User: The target is antibiotic biosynthesis monooxygenase from an Anaerolineales bacterium.

Target sequence: MKNKHGGNVSATTIKRIGTMTAQPDKGDELAAFAREIIMPALQMAEGCLSCELLRSQSDPNTIMIIEHWTSEAHHQASVKHIRPEDIQRVMGLLAGAPAGDYYHSLTLFQADHAE

Starting minibinder: SAEAYREALAEFFLIFQREAAEAQRAAEGMSPEARREMWQQMVELFNEFVEYIRRLLAADGGDDEEEEEEEQ

Backbone model:
């Protein structure tokens, strides 16, 4: 159960959705990097409530990370858990700048509630 | 301290990433190959900045040595 499931799920927590697109033929390498370096760093980070790594079906060179944070500040601080050398490595795999934004949750349904 | 420099580099990366994404989005009409080359040039500048900060950390003296020495 999230905050107040029947209540207002407003700005007490926030979602971060980011995408990265690898250079041609580097999609597997990027996906592995995200799984092995980025996801553990997010798991270590204070305020990370959940995190899901996705890979685009239509463009296998593109990954997406859907993150849920206690605050924007917690997400921003999480980058310190990735070594500068690892940041340099991932930037060398990308075809362009990572994109991302913050989202307030307006509605959440949790349909998988079988007993 | 080394921890302070790591935090500064992380913060700089967040700003760099946002500015780079905005610059590439504003450059409509650029081919995918040109966007990749622009990104690579930005990456080179970032790498130069990281190296500069590493050199400042080393020149800031012995207070940073305990992180390296404690790796046994």
């Amino acid at each position: 159960m999230k905050n107040k499931h029947g209540g207002n799920v407003s700005a007490t927590t926030i979602k971060r959705i980011g995408t990265m697109t690898a250079q041609p033929d580097k999609g597997d390498e990027l996906a592995a990097f995200a799984r092995e370096i980025i996801m553990p760093a997010l798991q270590m980070a204070e305020g990370c409530l959940s995190c899901e790594l996705l890979r685009s079906q239509s463009d296998p060179n593109t990954i997406m990370i859907i993150e849920h944070w206690t605050s924007e500040a917690h997400h921003q601080a999480s980058v310190k858990h990735i070594r500068p050398e690892d940041i340099q490595r991932v930037m060398g795999l990308l075809a362009g700048a990572p994109a991302g934004d913050y989202y307030h949750s307006l509605t959440l349904f949790q349909a998988d509630h079988a007993e | 301290s080394a921890e302070a420099y790591r935090e500064a580099l992380a913060e700089f990366f967040l700003i760099f990433q946002r500015e780079a994404a905005e610059a590439q989005r504003a450059a409509e009409g650029m081919s995918p190959e040109a966007r990749r080359e622009m990104w690579q040039q930005m990456v080179e500048l970032f790498n130069e900045f990281v190296e500069y900060i590493r050199r400042l950390l080393a020149a800031d003296g012995g207070d940073d040595e305990e992180e390296e020495e404690e790796e046994q």

Expert: Every structure and outcome here comes from computational prediction, and none is confirmed by experiment.

User: What do the binder changes E7R and L9E together do to complex formation?

Expert: Complex formation is predicted to be disfavoured. Both positions lie in the binder's first helix, where E7 grazes target K80 and L9 rests against target P84. Neither replacement keeps a steady contact, the binder shifts, and its A10 leaves target V79 and K80. A charged glutamate may suit the nonpolar proline ring poorly, and arginine could repel the lysine, but this mutant cannot separate the two effects. The starting design remains the current lead.

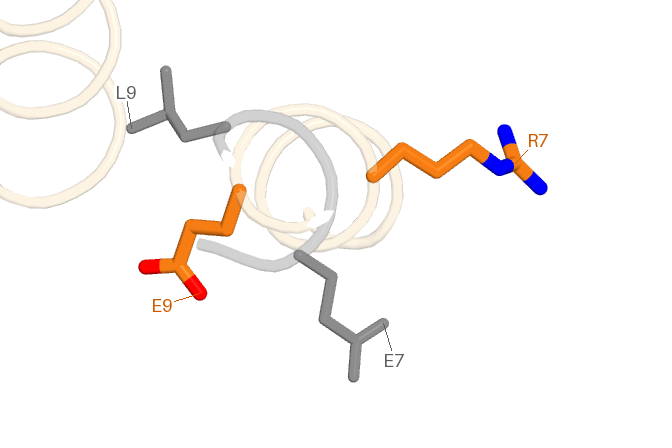
Binder changes L9E and E7R, with the old binder laid onto the new pose, old side chains gray and new ones orange; target residues, blue in close-ups, are too distant to be drawn. Here and below, any dashes link polar atoms that lie close in one sampled model; the description keeps to bonds found in a majority of the models.

User: How do E11R and Q17T alter the way the binder recognises the target?

Expert: Recognition is predicted to improve. Position 11, in the first helix, has no steady target contact as either glutamate or arginine. Further along, T17 lies against target P98, as Q17 does. The shorter threonine might sit more neatly there, or the charge reversal might help indirectly, but the contacts do not explain the gain. Both changes carry forward into the current lead.

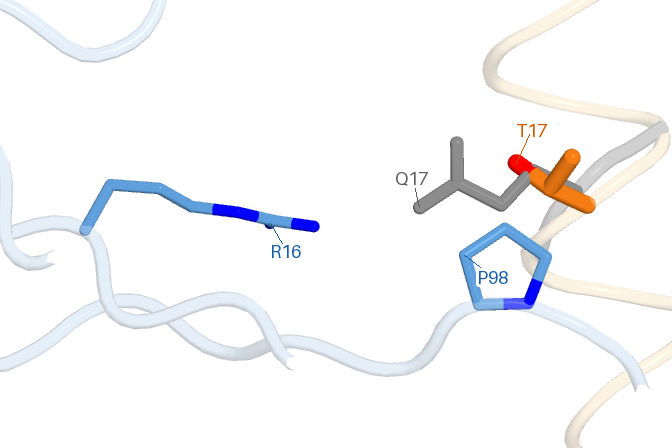
Binder change Q17T, with target R16 and P98.

User: Does A20W raise or reduce the binder's affinity for the target?

Expert: Predicted affinity falls sharply. A20, in the first helix, only brushes target A97, whereas tryptophan presses against it. Binder F46 gains contact with target Q88, but F13 loses target V79, F16 loses target M91, and Q24 loses its hydrogen bond to the target's A97 backbone. The large ring probably props the helix away from the surface. A20 stays.

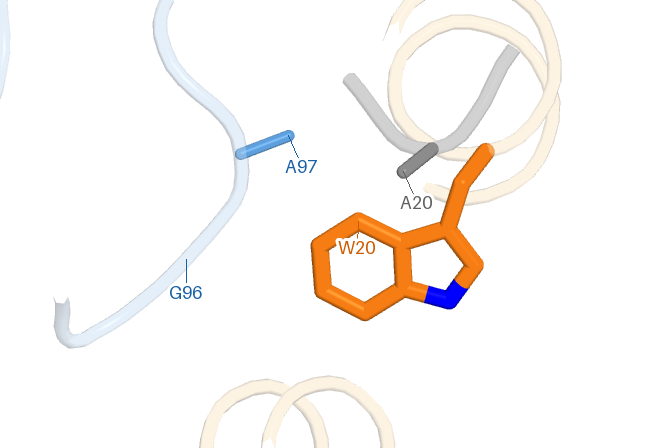
Binder change A20W, with target G96 and A97.

User: Predict the outcome of F13M on complex formation.

Expert: Complex formation is predicted to be strongly disfavoured. From the first helix, F13 spans a hydrophobic patch formed by target V79, I87 and M91. Methionine reaches V79 and I87 but misses M91. Binder F46 picks up target Q88, while R6 loses its hydrogen bond to the target's K80 backbone, and L14 and T17 lose target V79 and P98, respectively. Hydrophobicity alone seems insufficient where a broad, rigid ring fits. F13 is retained.

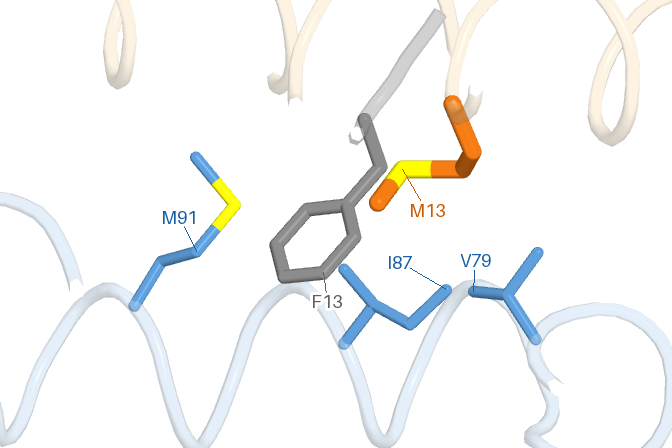
Binder change F13M, with target V79, I87 and M91.

User: How do L9A and A10V affect recognition?

Expert: Recognition is predicted to be essentially unchanged. These first-helix neighbours keep their partners, with position 9 on target P84 and position 10 on target V79 and K80. Binder Q24 and F46 gain contact with target A97 and Q88, respectively, while W39 loses its hydrogen bond to the target's M91 backbone. Shrinking one side chain may offset enlarging the next, or both changes may be harmless. Neither is kept.

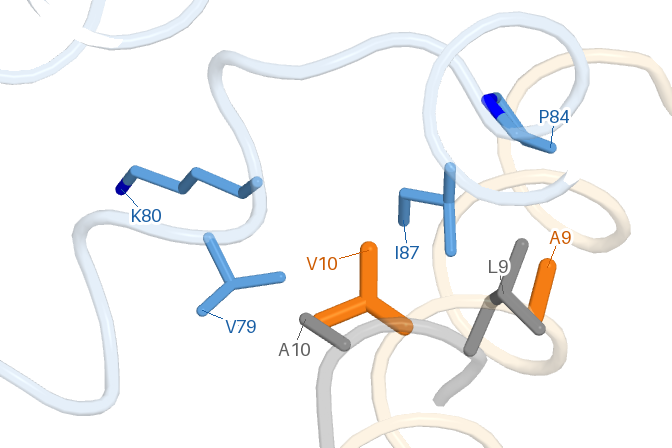
Binder changes A10V and L9A, with target V79, K80, P84 and I87.

User: Do E7L and A20Q raise or reduce affinity?

Expert: Affinity is expected to decrease. Leucine gives up the faint contact between binder E7 and target K80, while glutamine at position 20 leans on target A97 more fully than alanine. Binder F46 gains target Q88, but A10, F13 and F16 lose target K80, V79 and M91, respectively. The F13 and F16 losses echo A20W, suggesting little room at position 20, although E7L may contribute. The current lead stands.

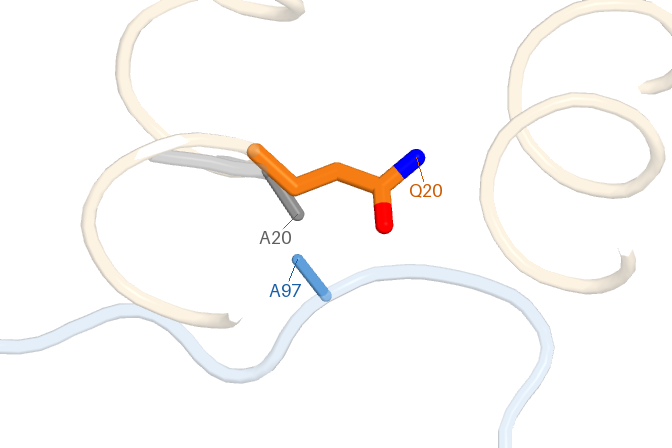
Binder change A20Q, with target A97.

User: What does R54H do to complex formation?

Expert: It is predicted to leave complex formation about the same. Position 54 is in the binder's second helix, and neither arginine nor histidine holds a steady contact with the target. The long, positive side chain therefore seems to add little to the interface. The change is not carried forward.

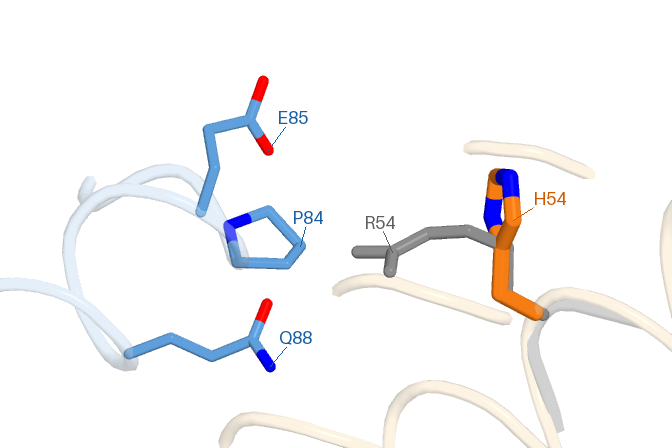
Binder change R54H, with target P84, E85 and Q88.

User: How does F13R alter recognition?

Expert: Predicted recognition worsens greatly. Phenylalanine covers target V79, I87 and M91, but with arginine the binder has no reliable modelled placement, so new contacts cannot be described. Burying a charge on this oily patch is probably costly. Together with F13M, this suggests that position 13 needs both the nonpolar character and the shape of the ring. F13 stays.

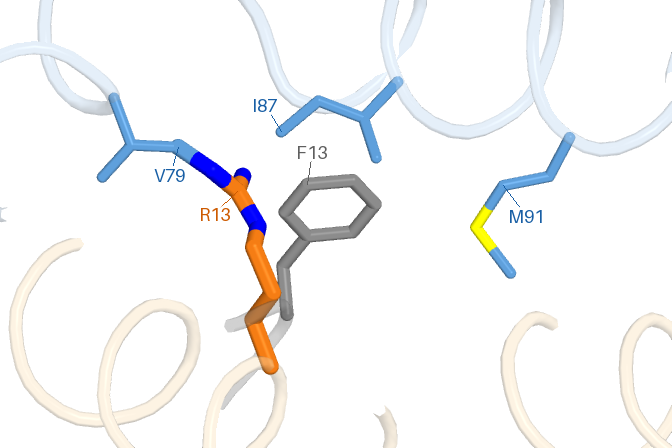
Binder change F13R, with target V79, I87 and M91.

User: Which way does Y5F move affinity?

Expert: Predicted affinity increases. Near the start of the first helix, both tyrosine and phenylalanine sit against target P84. The change removes only the hydroxyl group, and a fully nonpolar ring may be a better neighbour for proline. That is an inference, since the contact partner is the same. Y5F joins E11R and Q17T in the current lead.

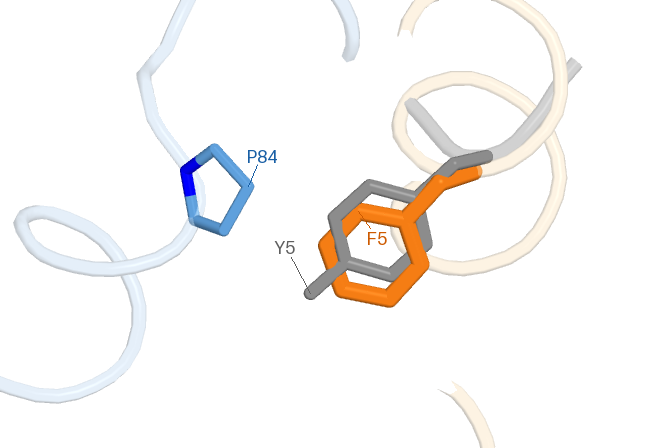
Binder change Y5F, with target P84.

User: Predict the effect of F46M on complex formation.

Expert: Complex formation is predicted to be largely unaffected. From the second helix, F46 touches target I87 and M91, whereas methionine touches Q88 and M91. The first helix adjusts too: binder F13 trades target M91 for P84, F5 loses P84, and L9 loses target I87. This position seems better able than position 13 to accept a flexible hydrophobic side chain. With no clear gain, F46 remains.

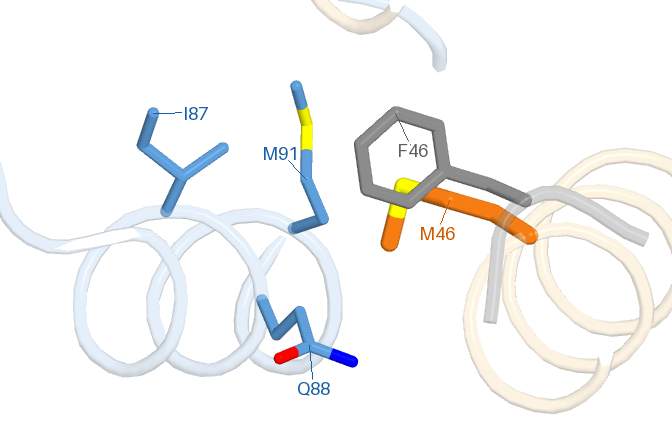
Binder change F46M, with target I87, Q88 and M91.

User: How does E7D affect recognition?

Expert: Modelled recognition is about the same. In the current lead, binder E7 forms a salt bridge with target K80. Aspartate keeps the charge but is shorter and makes no steady contact, and binder A10 also loses K80. The salt bridge thus appears dispensable. This hints that the earlier declines involving E7R and E7L owe something to their accompanying changes, without proving it. E7 is retained.

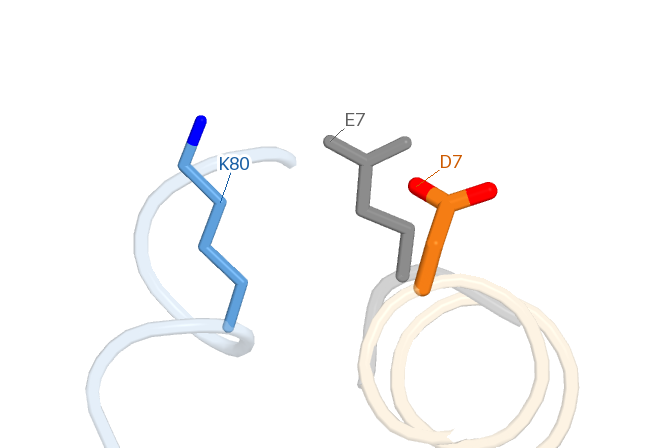
Binder change E7D, with target K80.

User: Does A10I raise or reduce affinity?

Expert: Affinity is predicted to drop steeply. Isoleucine meets target V79 and K80 just as alanine does, but binder F5 loses target P84, and R6 loses target R83 and P84. New contacts from binder F46 and N47 to target Q88 do not make up for this. The extra bulk probably lifts the start of the first helix. Valine is tolerated here alongside L9A, so space seems limited without alanine necessarily being the only option. A10 stays.

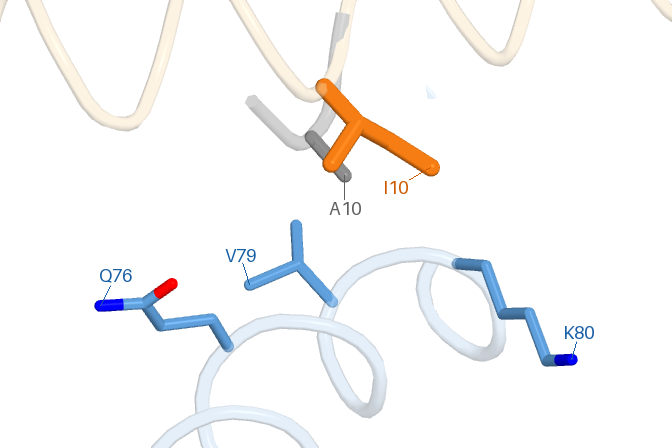
Binder change A10I, with target Q76, V79 and K80.

User: What does R6W do to complex formation?

Expert: Complex formation is predicted to be heavily disfavoured. R6, in the first helix, lies along target R83 and P84 and hydrogen bonds to the backbone of target K80. Tryptophan keeps the surface contacts but loses the bond. Binder F5 and L9 also lose target P84 and I87, respectively, though F46 and N47 gain target Q88. Arginine's long reach and hydrogen-bond donors probably secure this end of the helix in a way the stiff ring cannot. R6 is kept.

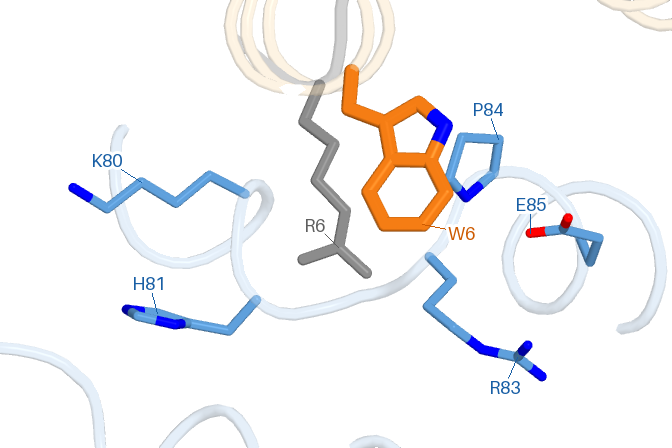
Binder change R6W, with target K80, H81, R83, P84 and E85.

User: How does W39Q alter recognition?

Expert: Recognition is predicted to become far worse. W39, in the second helix, nestles against target M91 and the loop of L94, A95, G96, A97 and P98, and it hydrogen bonds to the M91 backbone. With glutamine, no dependable bound arrangement emerges. Glutamine can donate a hydrogen bond but lacks the wide ring surface, which suggests that tryptophan anchors the binder by filling this site. W39 remains.

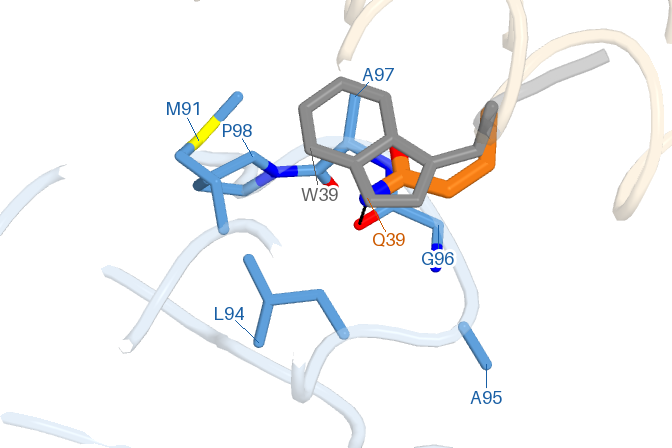
Binder change W39Q, with target M91, L94, A95, G96, A97 and P98.

User: Which way do L14Y and V43P move affinity?

Expert: Expected affinity falls greatly. L14 in the first helix contacts target Q76 and V79, and V43 in the second contacts target M91. The mutant cannot be placed on the target with confidence. Proline may disrupt the helix carrying binder W39, and tyrosine may be too bulky for leucine's place, but either or both could be responsible. Neither is carried forward.

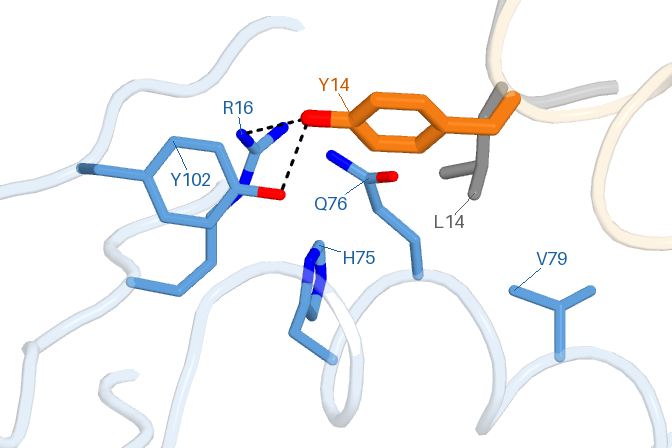
Binder change L14Y, with target R16, H75, Q76, V79 and Y102.

User: Predict the outcome of L9V on complex formation.

Expert: Complex formation is predicted to be favoured. Binder L9 touches target P84 and I87, while valine keeps only P84, and binder N47 gains contact with target Q88. A compact nonpolar side chain may let the helices settle more comfortably. That fits the tolerance of alanine and the decline with glutamate here, though each comes with a second change. L9V enters the current lead.

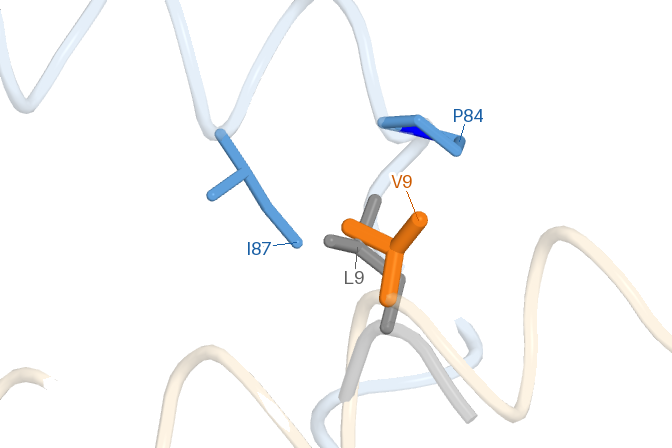
Binder change L9V, with target P84 and I87.

User: Which design is best overall, and what does this target want from a binder?

Expert: The best design combines Y5F, L9V, E11R and Q17T. It is predicted to bind far better than the start, with a confidently modelled interface.

Final sequence: SAEAFREAVARFFLIFTREAAEAQRAAEGMSPEARREMWQQMVELFNEFVEYIRRLLAADGGDDEEEEEEEQ

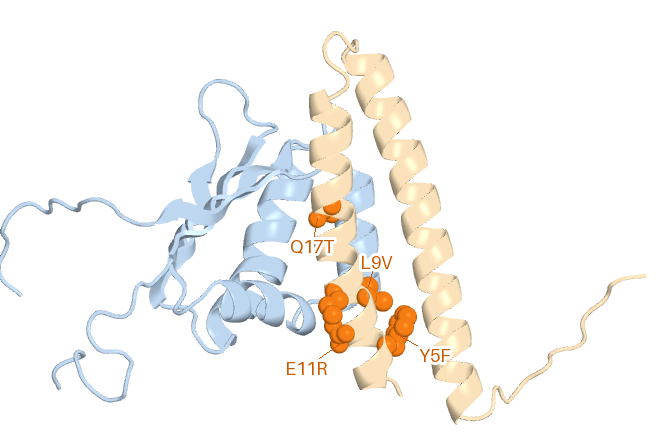
The final complex, with the target pale blue, the binder pale orange and side chains that differ from the start as orange spheres.

The predictions favour two aromatic anchors on the binder: F13 across target V79, I87 and M91, and W39 against target M91 and the loop from L94 to P98. Binder L14, F16, V43 and F46 extend this hydrophobic surface, with methionine tolerated at 46. Target P84 appears to prefer nonpolar partners, namely phenylalanine at binder position 5 and a compact valine at 9.

Among polar contacts, the predictions favour keeping binder R6 bonded to the target's K80 backbone. Binder Q24 and N47 also hydrogen bond to the target's A97 backbone and Q88, respectively, though neither is tested by a change. R11 and T17 are favoured as a pair, while the E7 salt bridge and R54 seem to matter little.

The predictions argue against bulky side chains at binder positions 10 and 20, and against replacing R6, F13 or W39. With less certainty, they also discourage a charge at position 9 and a proline within the second helix.